Side-chain chemistry at a nanobody interface with sulfurtransferase TusA

A surface that mixes hydrocarbon with charge poses a chemical problem: a binder gains by shielding nonpolar groups from water, but pays for any charge it buries without a partner. The largely helical site considered here on the sulfurtransferase TusA is such a surface, with leucine, isoleucine and phenylalanine lying beside several lysines. Every structure and every effect on binding described here is predicted by computation rather than measured.

The target sequence is: MSENIHTLDARGLNCPLPILKTKKAIAALAAGDILEVTSTDPGSVKDLDSFCSQTGHEMVSSEQLENGFFFRIRKV

The starting nanobody, of 116 residues, is: QLQLVESGGGLVQAGGSMRLSCAASGSIAGIVYGWHRQAPGKQRELVAAIWDALLFYDDSVKGRFTISRDNTKNTVYLQMNSLKVEDTAVYYCARYEEGYEITIYWGQGTQVTVSS

In silico complex, binder last:
């Protein structure tokens, strides 16, 4: 299976907009693809964890950067 | 024209319960809805959001508030239990439409006042 990497820039967006953008972006992916999300709202950490738990998509990594947050989500 | 009409607000004693309703003039299926609140002197903040079966809550209300919907009535609900004086605010229903850019539609707001 091929594994493609896609990016989503959600910096500057407040909740619930990062979730909305993530759900829209991941709907366009094939199973196994990776969506890399960047954000700045601290609430996005909890919200994207919840998104993955509720949808079954895999949170591959969740990292705090110097000026934001970075996530890798695998479409399941 | 899309319209959002909130109802159900009012005065309630601390510890009490209240249910807010947001009736949409069109279908709500597949669309993100949220409840926001604005307390006096504060910025408007997200309380809860719903998208199909996905549910999201602010930490301050988790376990006390429940967002839900009825697609057949095109209505989104916010059940508020164990209310605190700090929950006093104007509550707004919001609909988030996806297009080239995200558009937010707001209701008129409904006042919730929690007395001690």
């Amino acid at each position: 299976m091929s594994e493609n990497i896609h990016t989503l820039d959600a910096r500057g967006l407040n909740c619930p907009l990062p979730i909305l953008k993530t759900k829209k972006a991941i709907a366009a992916l094939a199973a196994g693809d990776i969506l890399e999300v960047t954000s700045t709202d601290p609430g996005s950490v909890k919200d994207l964890d919840s998104f993955c738990s509720q949808t079954g998509h895999e949170m591959v990594s969740s990292e705090q950067l110097e000026n934001g947050f970075f996530f890798r989500i695998r479409k399941v | 024209q899309l319209q959002l009409v909130e109802s159900g607000g009012g005065l309630v004693q601390a510890g009490g319960s209240m249910r807010l309703s947001c009736a949409a003039s069109g279908s709500i299926a597949g669309i993100v809805y949220g409840w926001h609140r604005q307390a006096p002197g504060k910025q408007r903040e997200l309380v809860a959001a719903i998208w199909d079966a996905l549910l999201f809550y602010d930490d301050s209300v988790k376990g006390r508030f429940t967002i839900s919907r009825d697609n057949t009535k095109n209505t989104v609900y916010l059940q508020m239990n164990s209310l605190k004086v700090e929950d006093t605010a104007v509550y707004y229903c919001a609909r988030y439409e996806e297009g080239y850019e995200i558009t937010i539609y707001w209701g008129q707001g409904t006042q919730v006042t929690v007395s001690s």

Residues are numbered sequentially along each chain, without an antibody numbering scheme. The nanobody meets TusA mainly through its second and third binding loops, CDR2 and CDR3, with further contacts from CDR1 and the framework. Each candidate makes one mutation in the running best, initially the starting design, and is compared with it.

The first candidate has threonine in place of Leu54, a CDR2 residue that rests against the target's Lys23, Phe51, Gln54 and Thr55. It ranks worse, and no reliable bound arrangement emerges. The shorter, more polar threonine probably cannot fill the space that leucine occupies.

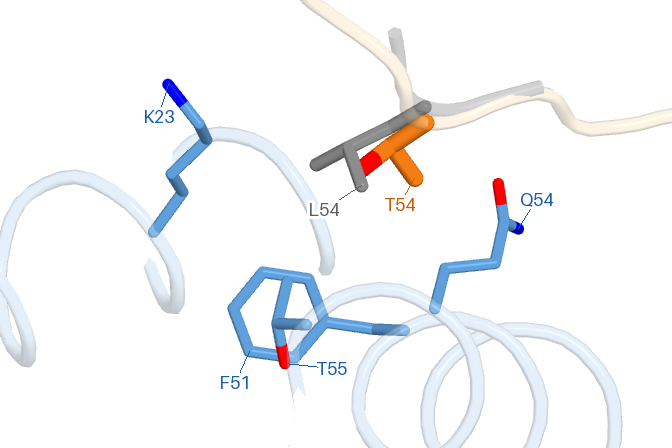
Threonine in place of Leu54, overlaid on the earlier pose, with the old side chain gray, the new one orange, and target Lys23, Phe51, Gln54 and Thr55 blue. The close-ups each come from a single predicted structure, whose polar contacts are dashed; the discussion ignores those that don't recur across predictions.

Asparagine in place of Tyr57 alters a CDR2 residue joined to target Lys46 by a backbone hydrogen bond. This candidate is a poorer predicted binder, and its placement on TusA is uncertain. A backbone bond need not depend on the side chain, so that contact does not explain the loss.

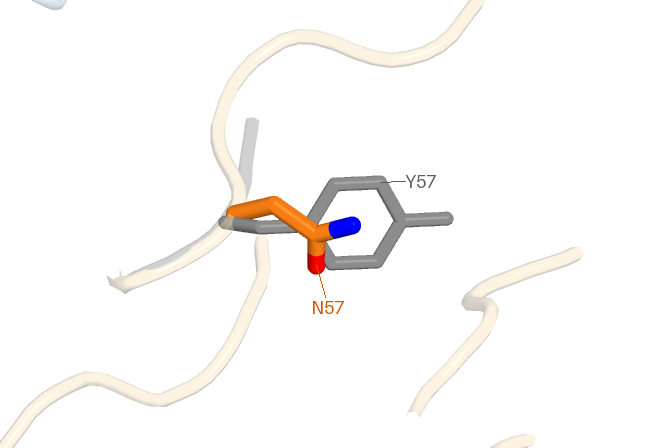
Asparagine in place of Tyr57, overlaid on the earlier pose.

Lysine in place of Phe56 removes a CDR2 ring that lies against target Ile19, Ser50 and Phe51. The mutation is computed to be unfavorable, and the complex cannot be modelled with confidence. Burying a charge against this largely nonpolar patch is probably costly.

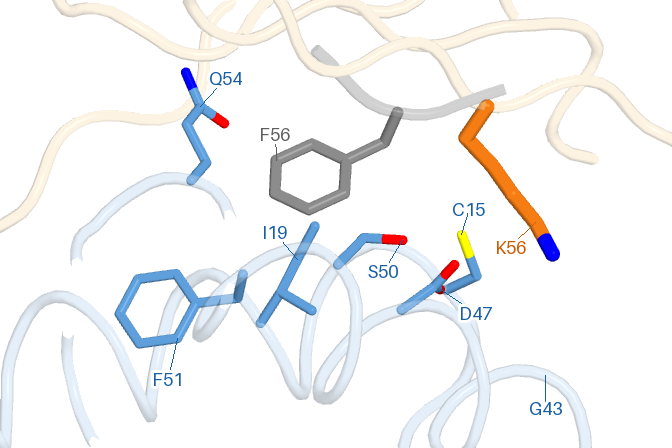
Lysine in place of Phe56, with target residues including Ile19, Asp47, Ser50 and Phe51.

Leucine in place of Phe56 presents an aliphatic group to the same three target residues. The ranking is essentially unchanged, so phenylalanine stays. Leucine keeps only the contact with target Ile19, and binder Leu54 loses target Thr55, which suggests that nonpolar contact with Ile19 supplies much of this position's value.

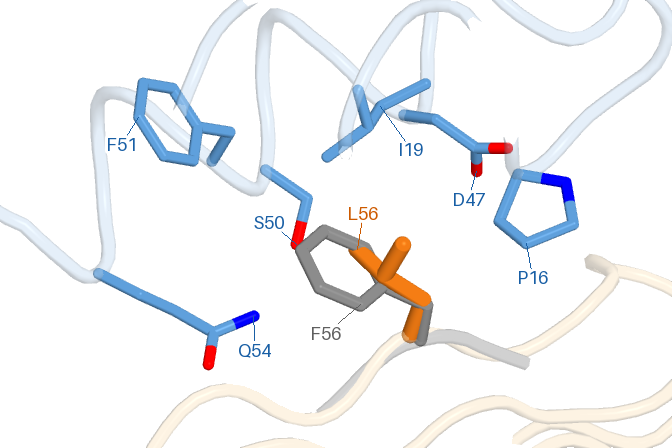
Leucine in place of Phe56, with target residues including Ile19, Ser50 and Phe51.

In CDR2, Asp52 forms a salt bridge with target Lys23. With leucine in place of Asp52, the candidate ranks worse and has no dependable docking geometry. The likely cause is that the target lysine loses its negatively charged partner.

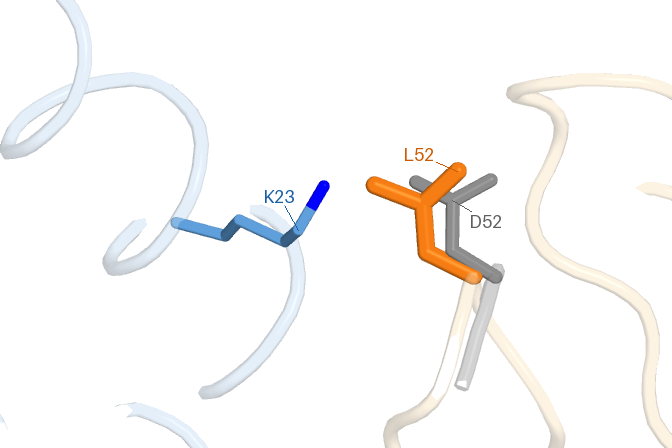
Leucine in place of Asp52, overlaid on the earlier pose beside target Lys23.

Threonine in place of Leu55 changes a CDR2 residue that shares a backbone hydrogen bond with target Gln54. The candidate ranks better and becomes the running best. The bond persists, while binder Phe56 gains contact with target Asp47 and binder Glu98 with target Lys21. A position that engages TusA without side-chain packing may prefer some polarity to pure hydrocarbon.

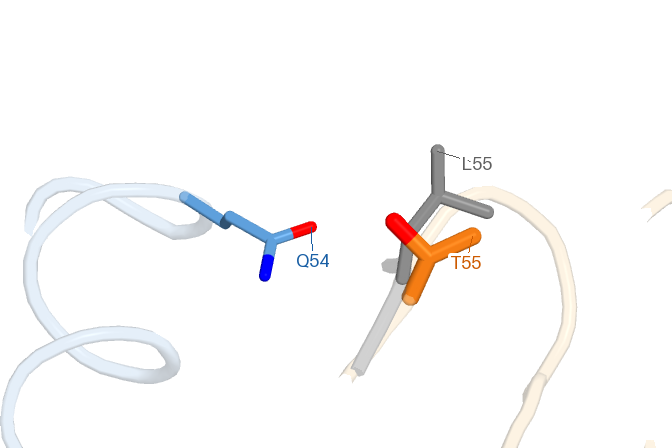
Threonine in place of Leu55, beside target Gln54.

The next candidate carries valine in place of Phe56, whose ring now touches target Ile19, Asp47, Ser50 and Phe51. It is a poorer predicted binder. Valine reaches only Asp47; binder Trp51 picks up target Ile19, and binder Glu98 loses target Lys21. Although nonpolar, valine seems too short to cover the patch.

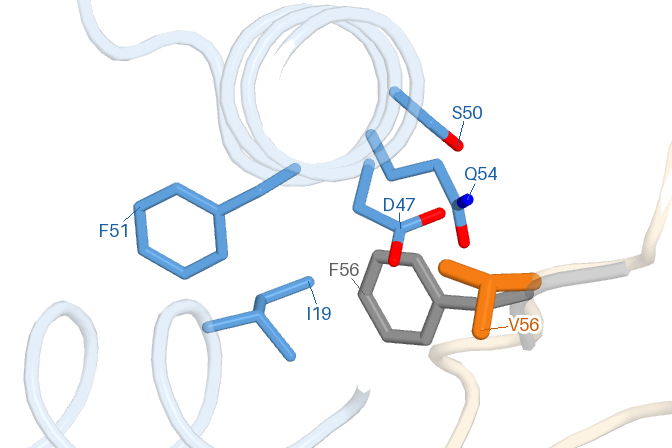
Valine in place of Phe56, with target Ile19, Asp47, Ser50, Phe51 and Gln54.

Serine in place of Leu54 returns to the side chain set among target Lys23, Phe51, Gln54 and Thr55. This candidate ranks far worse, with no trustworthy model of the complex. Both small hydroxyl residues thus fare poorly here, pointing to a need for nonpolar bulk.

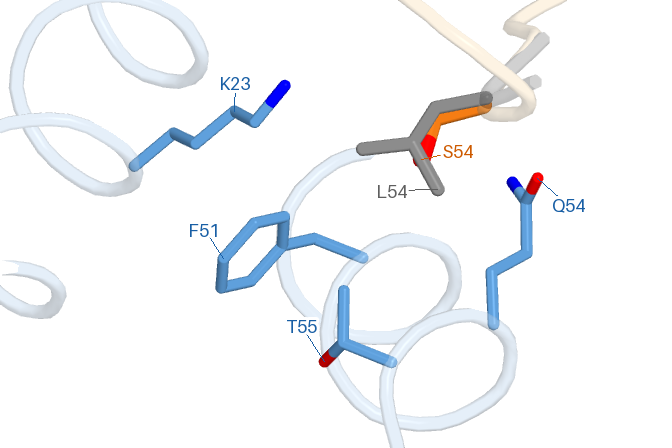
Serine in place of Leu54, overlaid on the earlier pose with target Lys23, Phe51, Gln54 and Thr55.

In CDR1, proline in place of Val32 changes a residue touching target Pro16 and Leu20. The mutation is computed to be favorable and is carried forward. Proline keeps only Leu20, which binder Tyr96 now also contacts, while binder Phe56 and Glu98 lose target Asp47 and Lys21, respectively. These shifts do not clearly explain the gain; proline's restricted backbone may steady a useful loop shape.

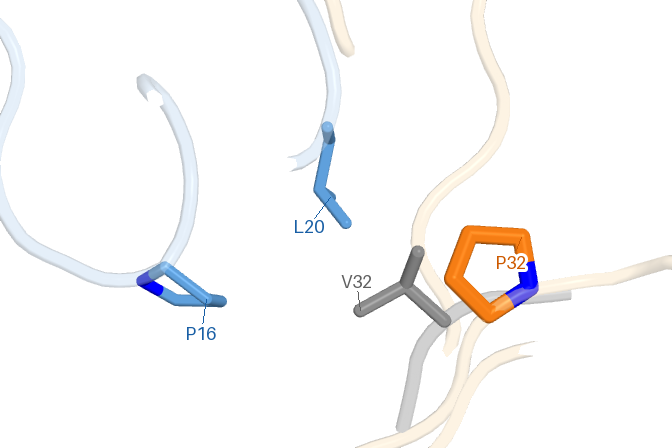
Proline in place of Val32, with target Pro16 and Leu20.

Tyrosine in place of Pro32 then puts a large aromatic group where proline meets target Leu20. The candidate ranks worse, even though tyrosine touches both Pro16 and Leu20 of the target. As with valine, the extra contact appears to be worth less than proline's compact rigidity.

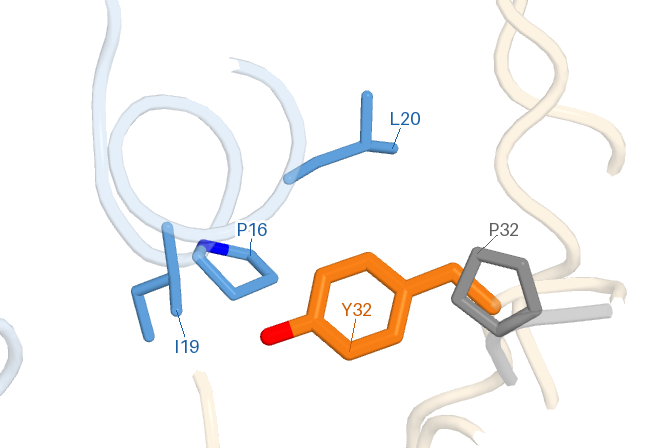
Tyrosine in place of Pro32, with target Pro16, Ile19 and Leu20.

Valine in place of Ile102 trims a carbon from a CDR3 side chain lying against target Leu17 and Lys21. The two designs rank about equally, and isoleucine is retained. Valine makes the same contacts, so the extra carbon probably contributes little in this setting.

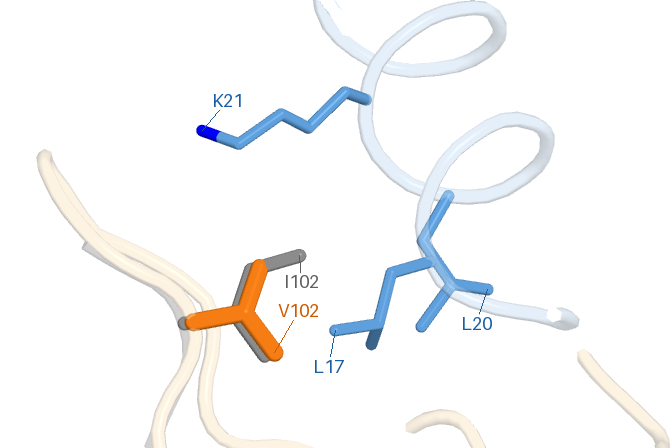
Valine in place of Ile102, with target Leu17, Leu20 and Lys21.

Proline in place of Ala49 alters a small CDR2 residue in contact with target Pro16. The result is a much poorer predicted binder. That contact survives and binder Phe56 gains target Asp47, so the contacts offer no explanation. Proline lacks a backbone amide hydrogen and may disturb the strand that leads into the loop.

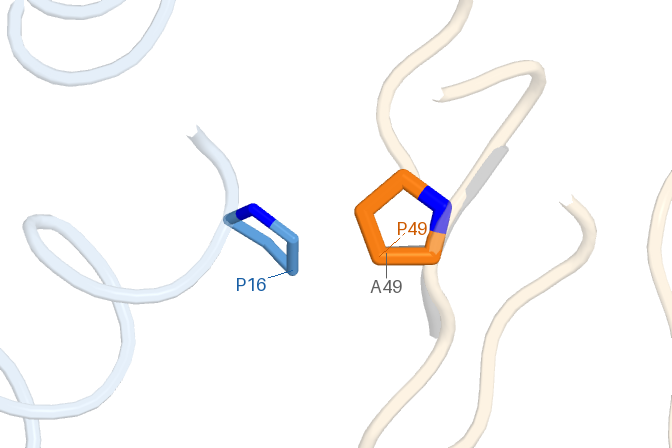
Proline in place of Ala49, beside target Pro16.

Arginine in place of Glu98 reverses the charge of a CDR3 residue that leans on target Lys24. The mutation is computed to be strongly unfavorable. Arginine finds no lasting contact with TusA, although binder Ile104 now meets target Leu17. Repulsion from target Lys21 and Lys24 is a plausible cause.

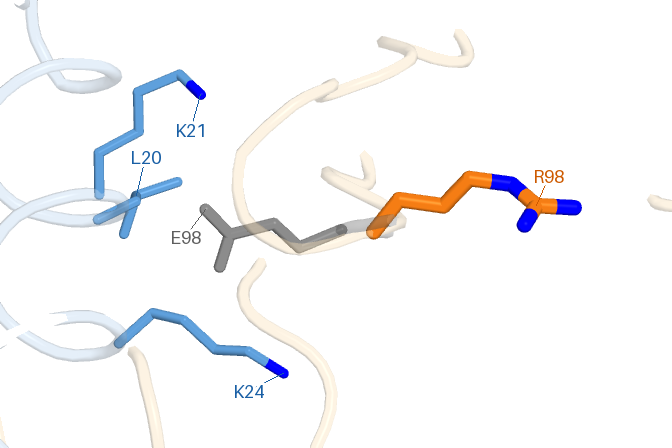
Arginine in place of Glu98, with target Leu20, Lys21 and Lys24.

Leucine in place of Phe56 appears again, now in a binder carrying Pro32 and Thr55, where the ring touches target Ile19, Ser50 and Phe51. It ranks better and joins the running best. Leucine contacts target Ile19 and Asp47, while binder Leu54 again loses target Thr55. Since this mutation was neutral in the starting design, the intervening changes may seat the loop in a way that suits leucine.

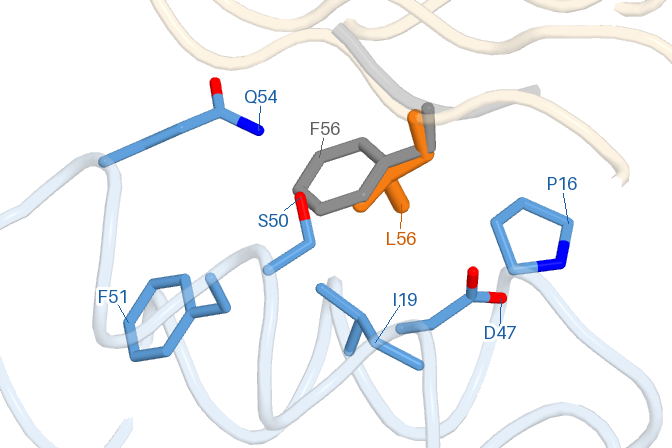
Leucine in place of Phe56, with target residues including Ile19, Asp47 and Phe51.

In this running best, Tyr57 only grazes target Asp47. Arginine in place of Tyr57 gives a poorer predicted binder. The contact remains marginal and no salt bridge appears, so the new charge seems to offer nothing that offsets the lost ring.

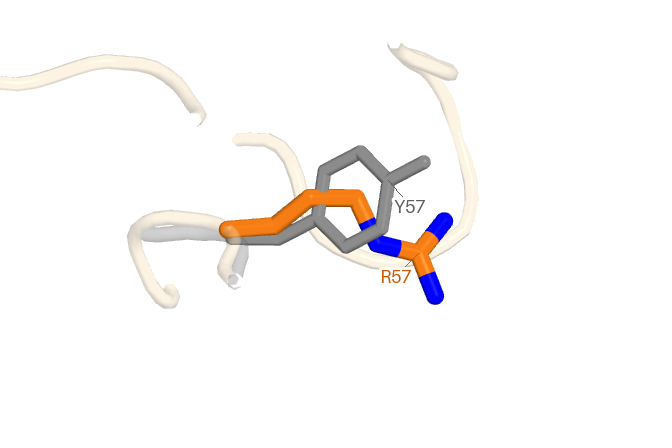
Arginine in place of Tyr57, with no target residue near enough to draw.

Aspartate in place of Tyr57 brings the opposite charge to that glancing contact with target Asp47. The candidate ranks worse, with the contact as faint as before. Because neutral, positive and negative replacements all lose ground, charge alone is an unlikely cause; the tyrosine ring may instead support the nanobody's own structure.

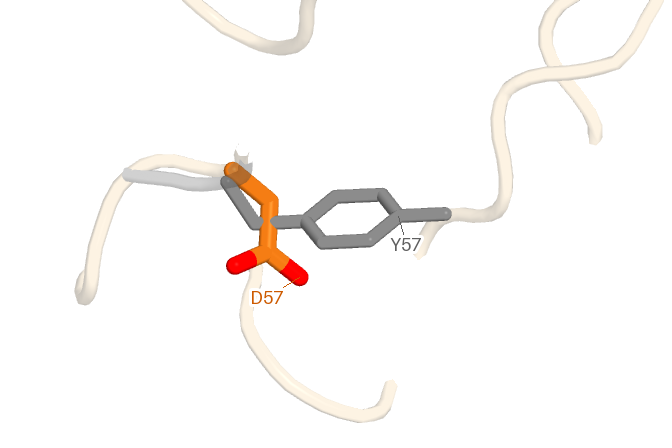
Aspartate in place of Tyr57, shown without target residues.

Tyrosine in place of the binder's Thr55 enlarges the residue that shares a backbone hydrogen bond with target Gln54. The mutation is computed to be roughly neutral, and threonine stays. The bond is preserved, suggesting that size matters little here; both residues carry a hydroxyl that the original leucine lacks.

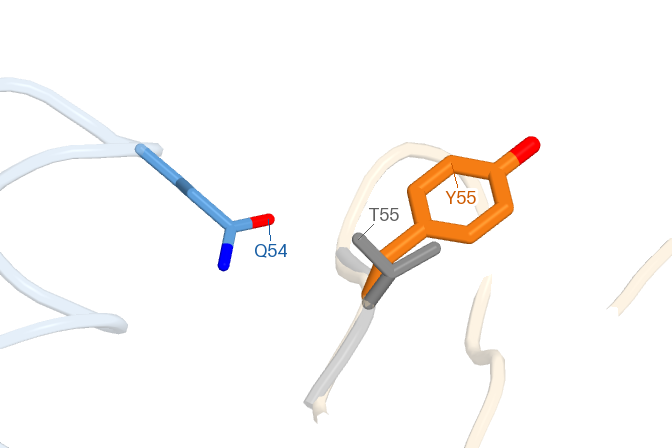
Tyrosine in place of binder Thr55, beside target Gln54.

Leucine in place of Glu98 removes a side chain that, in the running best, both lies against target Lys24 and forms a salt bridge with it. The candidate is a better predicted binder and is kept. Leucine settles against target Leu20 and has a backbone hydrogen bond with Lys24, while binder Ile102 gains target Leu13. Covering nonpolar surface probably repays the loss of an ion pair that water can weaken.

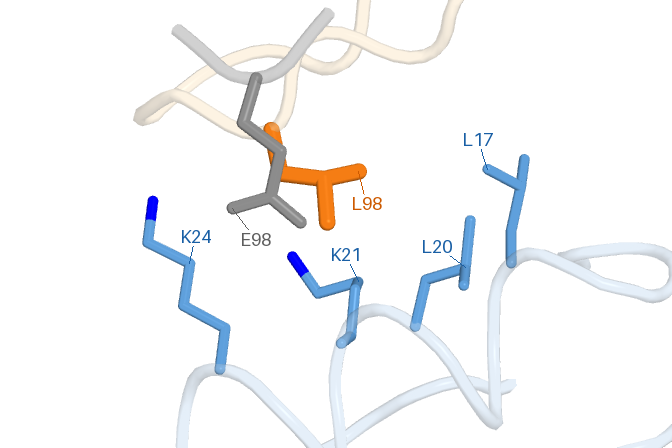
Leucine in place of Glu98, with target Leu17, Leu20, Lys21 and Lys24.

The best design overall combines Pro32, Thr55, Leu56 and Leu98. It ranks far better than the start, and its interface is predicted with confidence.

Its sequence is: QLQLVESGGGLVQAGGSMRLSCAASGSIAGIPYGWHRQAPGKQRELVAAIWDALTLYDDSVKGRFTISRDNTKNTVYLQMNSLKVEDTAVYYCARYELGYEITIYWGQGTQVTVSS

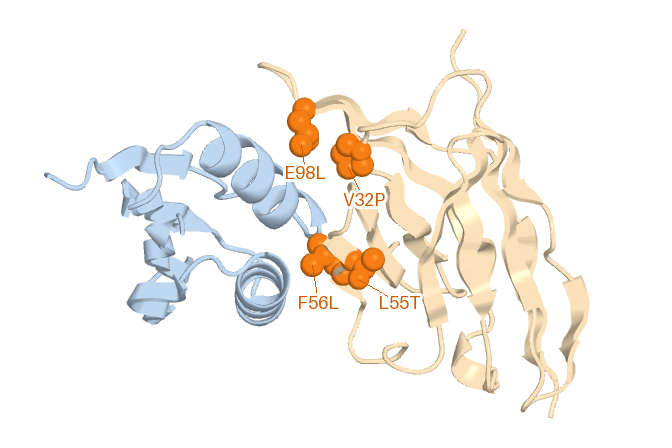
The whole final complex, with the target pale blue, the binder pale orange, and side chains that differ from the start as orange spheres.

The predictions favor a binder that covers the nonpolar surface of TusA while keeping selected polar contacts. In the modelled complex, binder Pro32, Trp51, Tyr96 and Leu98 gather around target Leu20, and binder Leu46, Ala49 and Tyr96 cover target Pro16, although Leu46, Trp51 and Tyr96 are not themselves varied. In CDR2, the preferred residues are aspartate at 52 to pair with target Lys23, leucine at 54 against target Phe51, and a nonpolar side chain at 56 long enough to reach target Ile19, with leucine best once Pro32 and Thr55 are present. Binder positions 55 and 57 make backbone hydrogen bonds with target Gln54 and Lys46; threonine or tyrosine suits the former, and tyrosine the latter. Elsewhere in the binder, proline is favored at 32, leucine at 98, and either isoleucine or valine at 102.

The predictions argue against small polar residues at binder position 54, lysine or valine at 56, and giving up the acid at 52 or the ring at 57. They also disfavor tyrosine in place of Pro32 and, strongly, proline at 49 and arginine at 98 beside the target's lysines.